# Editing a nanobody against a scytalone dehydratase-like protein

The target was a scytalone dehydratase-like domain-containing protein from leotiomyceta.

Target sequence: MDPSVGSELAYILKEVTFEWADSYDAKDWNRLRKILAPTLRVDYSEVTGESLKVVSRDEFVGIVSSENFVGDPLVDTQHLVGASRFTRASEDEVQGFHQIRAAHQRYTSPDKTQVEAKGHGHALIRHDYKKIDGKWLLAGLKPTVRWNEYDFEKIFKGH

Starting nanobody, numbered sequentially rather than by an antibody scheme: DVQLVESGGGLVQAGGSLRLSCAASGFTFSDYYMYWGRQAPGKGREWVSGISGRRGTTAYASSVKGRFTISRDNAKNTLYLQMNNLKPEDTALYYCARLKFGYGWPGFFAYWGQGTQVTVSS

All structures and changes in binding described here were computed, and none was checked by experiment.

## Step 1: Thr57→Arg

Thr57, in the binder's CDR2, hydrogen-bonded to target Glu67. With arginine in its place, the modelled interaction got weaker. No reliable binding geometry emerged. Although arginine complements glutamate in charge, it may have been too long for this spot.

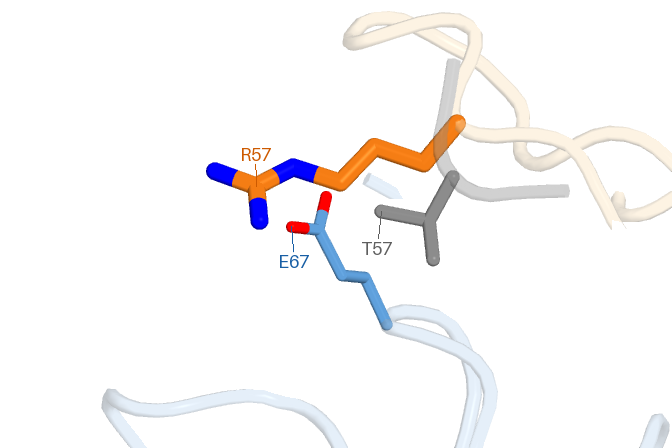
Thr57→Arg beside target Glu67, with the old side chain gray, the new one orange and the target blue. These views use one predicted model apiece and draw its polar contacts as dashes; the text goes by what most predictions agree on, which may be fewer bonds.

## Step 2: Tyr103→Gly, Trp105→Phe, Phe108→Val, Phe109→Gly

Four CDR3 aromatics were made smaller. Tyr103 had only grazed the target, but Trp105 lay against target Gly121, Ala123, Val145 and Phe152. Phe108 occupied a hydrophobic patch of target Val42, Val55, Phe60, Ile63 and Val64, while Phe109 met target Glu50, Ser51 and Lys53.

The modelled interaction weakened, and the nanobody could not be placed with confidence. Loss of nonpolar surface was a plausible cause, though no single edit could be blamed.

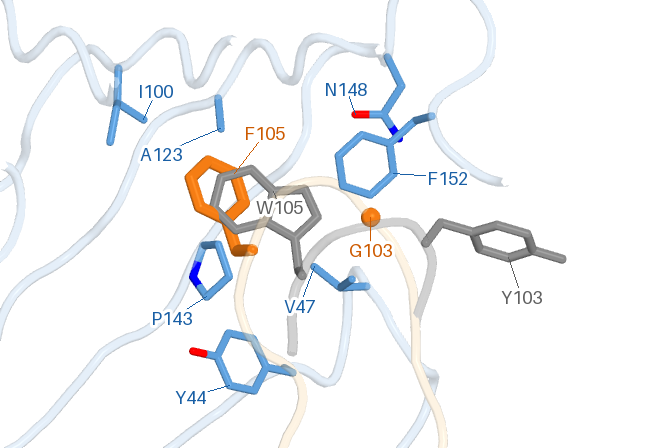
Trp105→Phe and Tyr103→Gly near target Val47, Ala123, Asn148 and Phe152.

## Step 3: Leu99→Phe

Leu99 of CDR3 rested against target Ile63 and Phe69. Phenylalanine gave a weaker modelled interaction and no dependable pose. Since both side chains are hydrophobic, the difficulty probably lay in the ring's size and shape.

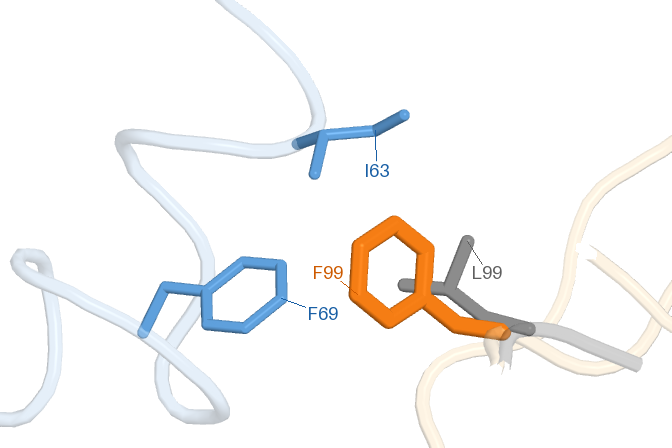
Leu99→Phe with target Ile63 and Phe69.

## Step 4: Ser30→Ala, Asp31→Glu, Tyr33→Met, Phe101→Gln

In CDR1, Ser30 brushed target Gly158, while Asp31 lay against it and shared a backbone hydrogen bond with target His159. Tyr33 covered target Ile63, Ser66 and Asn68, and Phe101 of CDR3 met target Phe69.

Together the edits weakened the modelled interaction, leaving the new contacts uncertain. Removing the Tyr33 ring may have contributed, but this step did not isolate it.

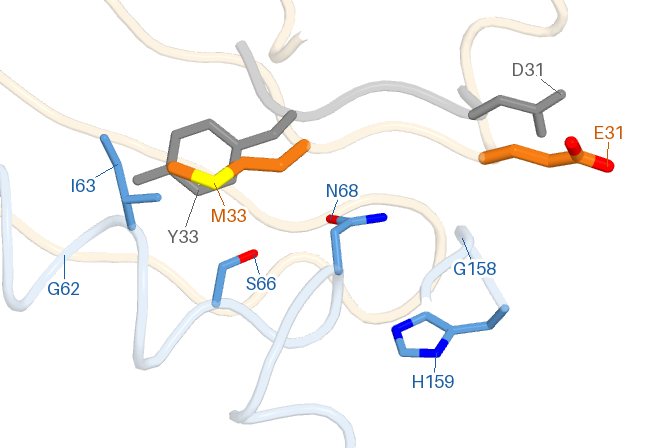
Tyr33→Met and Asp31→Glu near target Ile63, Ser66, Asn68, Gly158 and His159.

## Step 5: Asp31→Ser, Tyr103→Arg, Gly107→Lys, Phe108→Leu

Binder Asp31 contacted the target's C-terminus, Tyr103 made only glancing contacts, and Gly107 skimmed target Tyr44, Ile63 and Phe69. Phe108 filled the hydrophobic patch, its backbone hydrogen-bonded to target Lys53.

The modelled interaction came out weaker, with no settled geometry. Lysine may have crowded a largely nonpolar site, and leucine may have filled the patch less well.

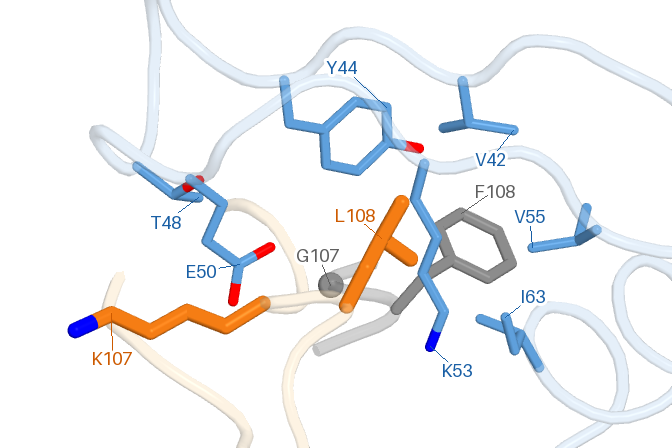
Phe108→Leu and Gly107→Lys near target Val42, Tyr44, Lys53, Val55 and Ile63.

## Step 6: Tyr32→Phe, Tyr33→Phe, Tyr103→Phe, Gly107→Asp

Three binder tyrosines lost their hydroxyls, and position 107 gained a carboxylate. Of the old residues, only Tyr33 had substantial contacts, with target Ile63, Ser66 and Asn68.

This combination weakened the modelled interaction and yielded no trustworthy pose. Possible causes included a missing hydroxyl and the cost of burying a charge beside target Ile63 and Phe69.

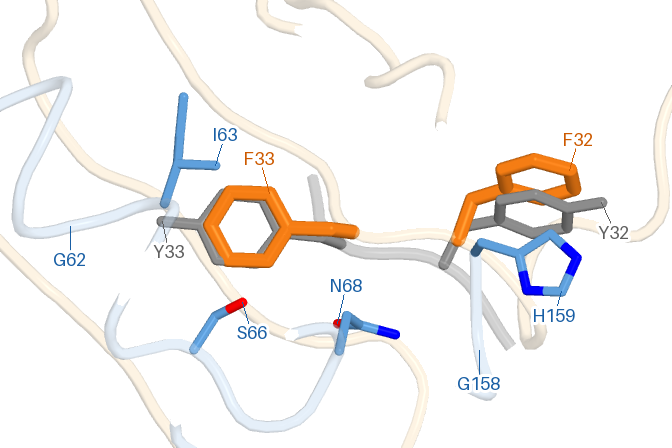
Tyr33→Phe and Tyr32→Phe near target Gly62, Ile63, Ser66, Asn68 and Gly158.

## Step 7: Tyr103→Gly

Tyr103 of CDR3 lightly touched target Val47, Asn148 and Phe152. When its side chain alone was removed, the modelled interaction got stronger, and this variant became the parent sequence.

Gly103 merely grazed target Phe152, so the contacts did not explain the gain. Glycine perhaps allowed a more favorable loop conformation. The result also suggested that the loss in step 2 involved the accompanying edits.

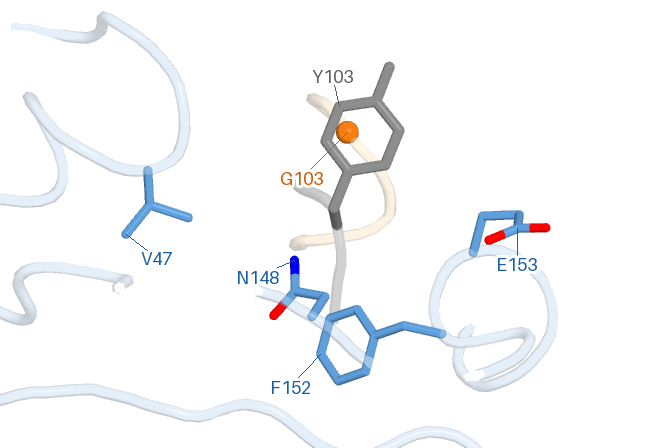
Tyr103→Gly with target Val47, Asn148, Phe152 and Glu153.

## Step 8: Phe101→Tyr, Gly102→Lys, Trp105→Glu, Phe109→Gly

In the parent sequence's CDR3, Phe101 brushed target Asn68 and Gly102 brushed target Thr48. Trp105 lay against target Val47, Val145, Asn148 and Phe152, and Phe109 against target Glu50, Ser51 and Lys53.

The modelled interaction became far stronger, and all four edits were carried forward. Tyr101 now rested on target Thr48 and Glu50, Glu105 met target Tyr44, and the Gly109 backbone hydrogen-bonded to target Glu50. Lys102 made only marginal contacts. Binder Phe108 lost its backbone bond to target Lys53, and binder Arg55 its contact with target Pro73. Shedding two bulky side chains may have let the loop resettle around target Thr48 and Glu50, although the credit belonged to the set.

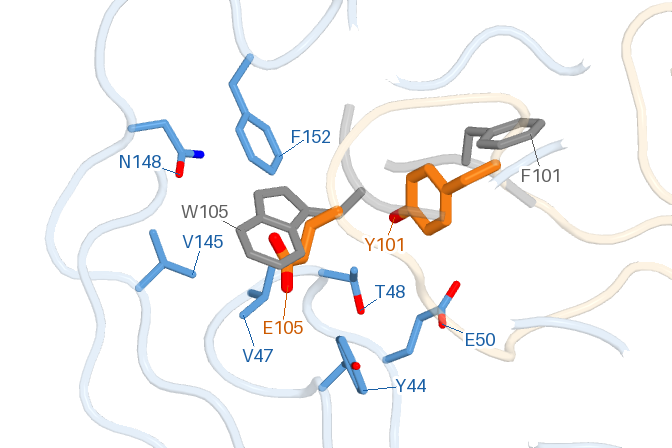
Trp105→Glu and Phe101→Tyr near target Tyr44, Thr48, Glu50 and Phe152.

## Step 9: Tyr101→Leu, Gly103→Tyr, Glu105→Trp, Pro106→Ile

Within CDR3, Tyr101 contacted target Thr48 and Glu50, Gly103 grazed target Phe156, Glu105 met target Tyr44, and Pro106 sat on target Phe69.

A weaker modelled interaction resulted. Leu101 and Ile106 both met target Phe69, while Tyr103 stayed peripheral. Trp105 lay against target Tyr44, Val47, Val145 and Phe152 and hydrogen-bonded to target Asn148. Binder Lys102 gained a hydrogen bond to the backbone of target Thr48, but binder Lys100 lost its salt bridge with target Glu50. The losses around Glu50 may have outweighed the tryptophan's extensive packing.

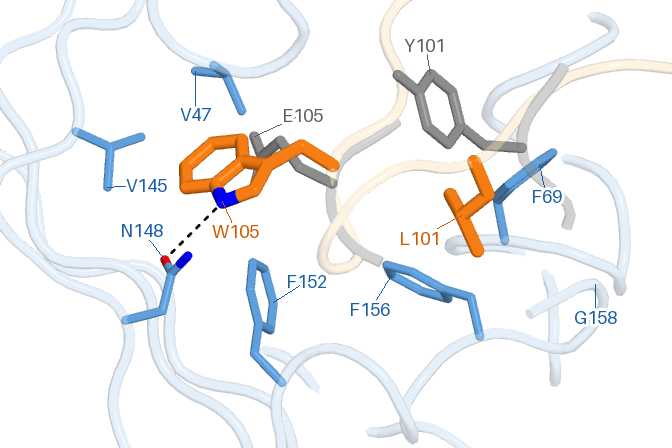
Glu105→Trp and Tyr101→Leu near target Val47, Phe69, Val145, Asn148 and Phe152.

## Step 10: Tyr33→Ser, Tyr101→Asn, Gly103→Asn, Glu105→Leu

Besides its packing contacts, binder Tyr33 hydrogen-bonded to the backbone of target Gly62. Tyr101 lay on target Thr48 and Glu50, Gly103 near target Phe156, and Glu105 on target Tyr44.

The modelled interaction got far weaker, and no convincing complex was predicted. Replacing two interface rings with short polar groups probably removed useful packing, though the four effects could not be separated.

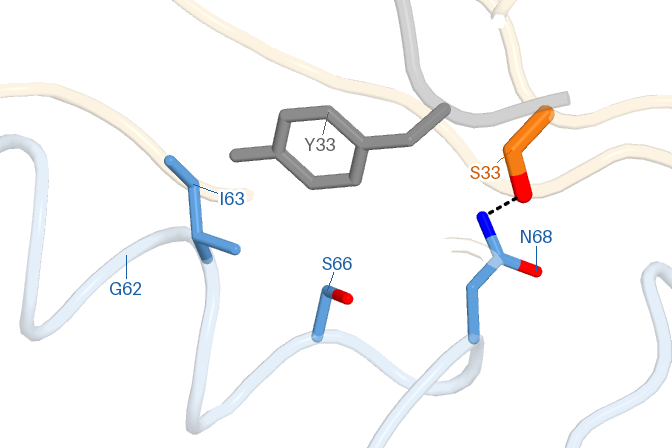
Tyr33→Ser with target Gly62, Ile63, Ser66 and Asn68.

## Step 11: Ser52→Leu

Ser52 of CDR2 lightly contacted the target loop of Ser66, Glu67 and Asn68. Leucine made the modelled interaction much weaker, with no reliable pose. The site probably lacked room for a branched nonpolar group, suggesting that light contact need not mean spare space.

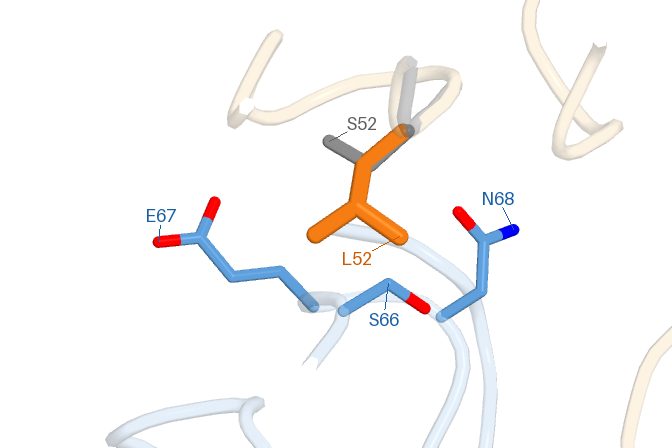
Ser52→Leu, overlaid on the parent's pose, with target Ser66, Glu67 and Asn68.

## Step 12: Phe108→Ile

The ring of binder Phe108 nestled among target Val42, Tyr44, Val55, Phe60 and Ile63. With isoleucine, the modelled interaction was far weaker.

Ile108 met only target Tyr44 and Thr48, and binder Pro106 shifted from target Phe69 to Phe60 and Val64. The hydrogen bonds from binder Tyr33 and Gly109 to target Gly62 and Glu50 disappeared. The smaller, β-branched side chain apparently could not anchor the loop as the ring had.

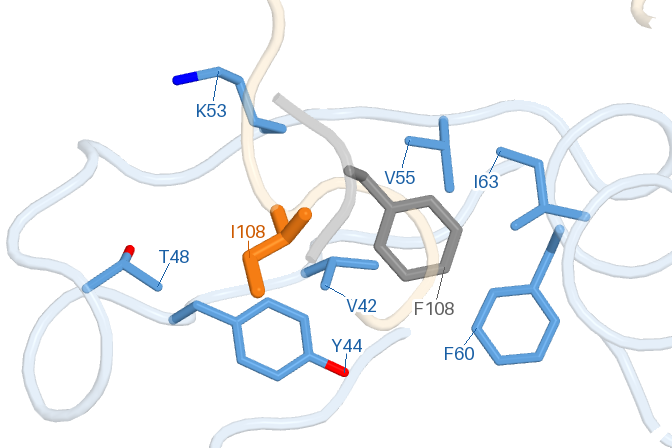
Phe108→Ile among target Val42, Tyr44, Thr48, Val55, Phe60 and Ile63.

## Step 13: Tyr33→Ser

Binder Tyr33, which covered target Ile63, Ser66 and Asn68 and bonded to the Gly62 backbone, was now edited alone. The modelled interaction weakened sharply, and the binding geometry was unresolved. Serine kept a hydroxyl but presumably lacked both the reach for that bond and the ring's packing surface. This edit alone could have accounted for step 10.

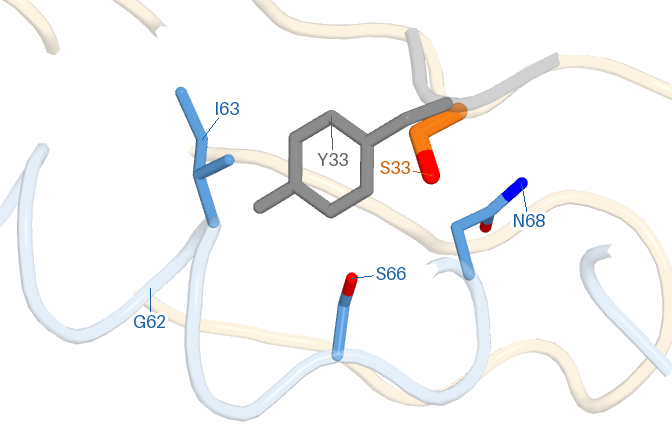
Tyr33→Ser, overlaid on the parent's pose, with target Gly62, Ile63, Ser66 and Asn68.

## Step 14: Lys100→Arg, Tyr101→Asn, Pro106→Ile, Phe108→Val

In CDR3, Lys100 formed the salt bridge with target Glu50, Tyr101 lay on target Thr48 and Glu50, Pro106 met target Phe69, and Phe108 filled the hydrophobic patch.

These edits left the modelled interaction far weaker and the new contacts undefined. Given step 12, valine at position 108 was a likely contributor, though the other edits may also have mattered.

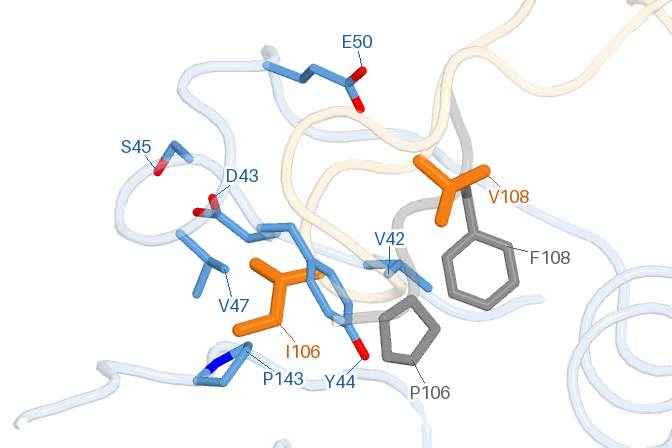
Phe108→Val and Pro106→Ile, overlaid on the parent's pose, near target Val42, Tyr44, Val47 and Glu50.

## Step 15: Arg55→Gly

Arg55 of CDR2 leaned on target Glu67. Replacing it with glycine strengthened the modelled interaction, and the edit was kept.

Gly55 had no persistent target contact, but the backbone of binder Gly56 gained a hydrogen bond to Glu67. Binder Thr57 settled against target Ser66 and switched its hydrogen bond from the side chain of Glu67 to its backbone. Glycine's flexibility may have let its neighbors fit the target loop more closely.

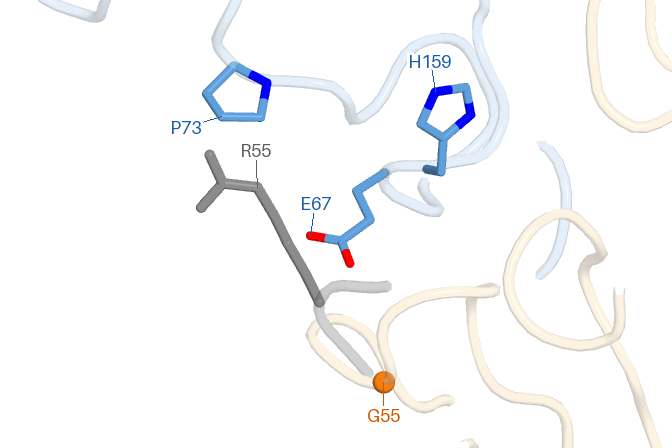
Arg55→Gly with target Glu67, Pro73 and His159.

## The final design

The best design combined Arg55→Gly, Phe101→Tyr, Gly102→Lys, Tyr103→Gly, Trp105→Glu and Phe109→Gly. Its modelled interaction was far stronger than the starting nanobody's, and its interface was predicted with confidence.

Final sequence: DVQLVESGGGLVQAGGSLRLSCAASGFTFSDYYMYWGRQAPGKGREWVSGISGRGGTTAYASSVKGRFTISRDNAKNTLYLQMNNLKPEDTALYYCARLKYKGGEPGFGAYWGQGTQVTVSS

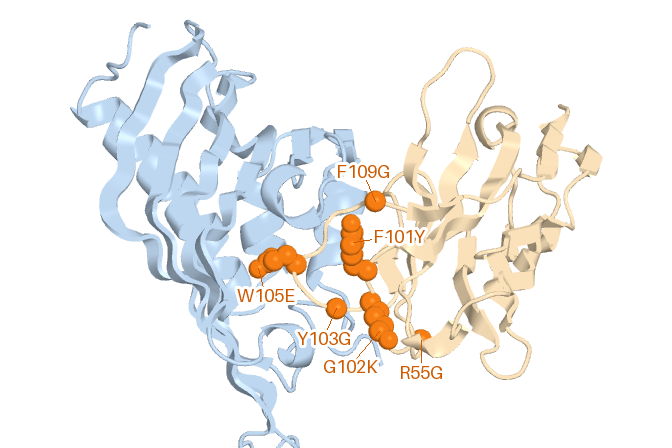
The final complex, with the target pale blue, the binder pale orange and side chains that differ from the start as orange spheres.

## What this target wants from a binder

The predictions favored two aromatic anchors on the binder: Phe108 among target Val42, Tyr44, Val55, Phe60 and Ile63, and Tyr33 against the target helix bearing Gly62 and Ile63. Nonpolar Leu99 and Pro106 covered target Phe69.

Around this core, they favored small polar Ser52 and Thr57 beside target Glu67, and glycine at binder positions 55 and 103. Tyr101, Lys102, Glu105 and Gly109 were favored as a group, with Tyr101, Gly109 and the unchanged Lys100 engaging target Glu50.

The predictions argued against shrinking either anchor or adding bulk at binder positions 52, 57 and 99. Away from the anchors, a side chain's apparent effect on loop fit could matter more than its own contacts.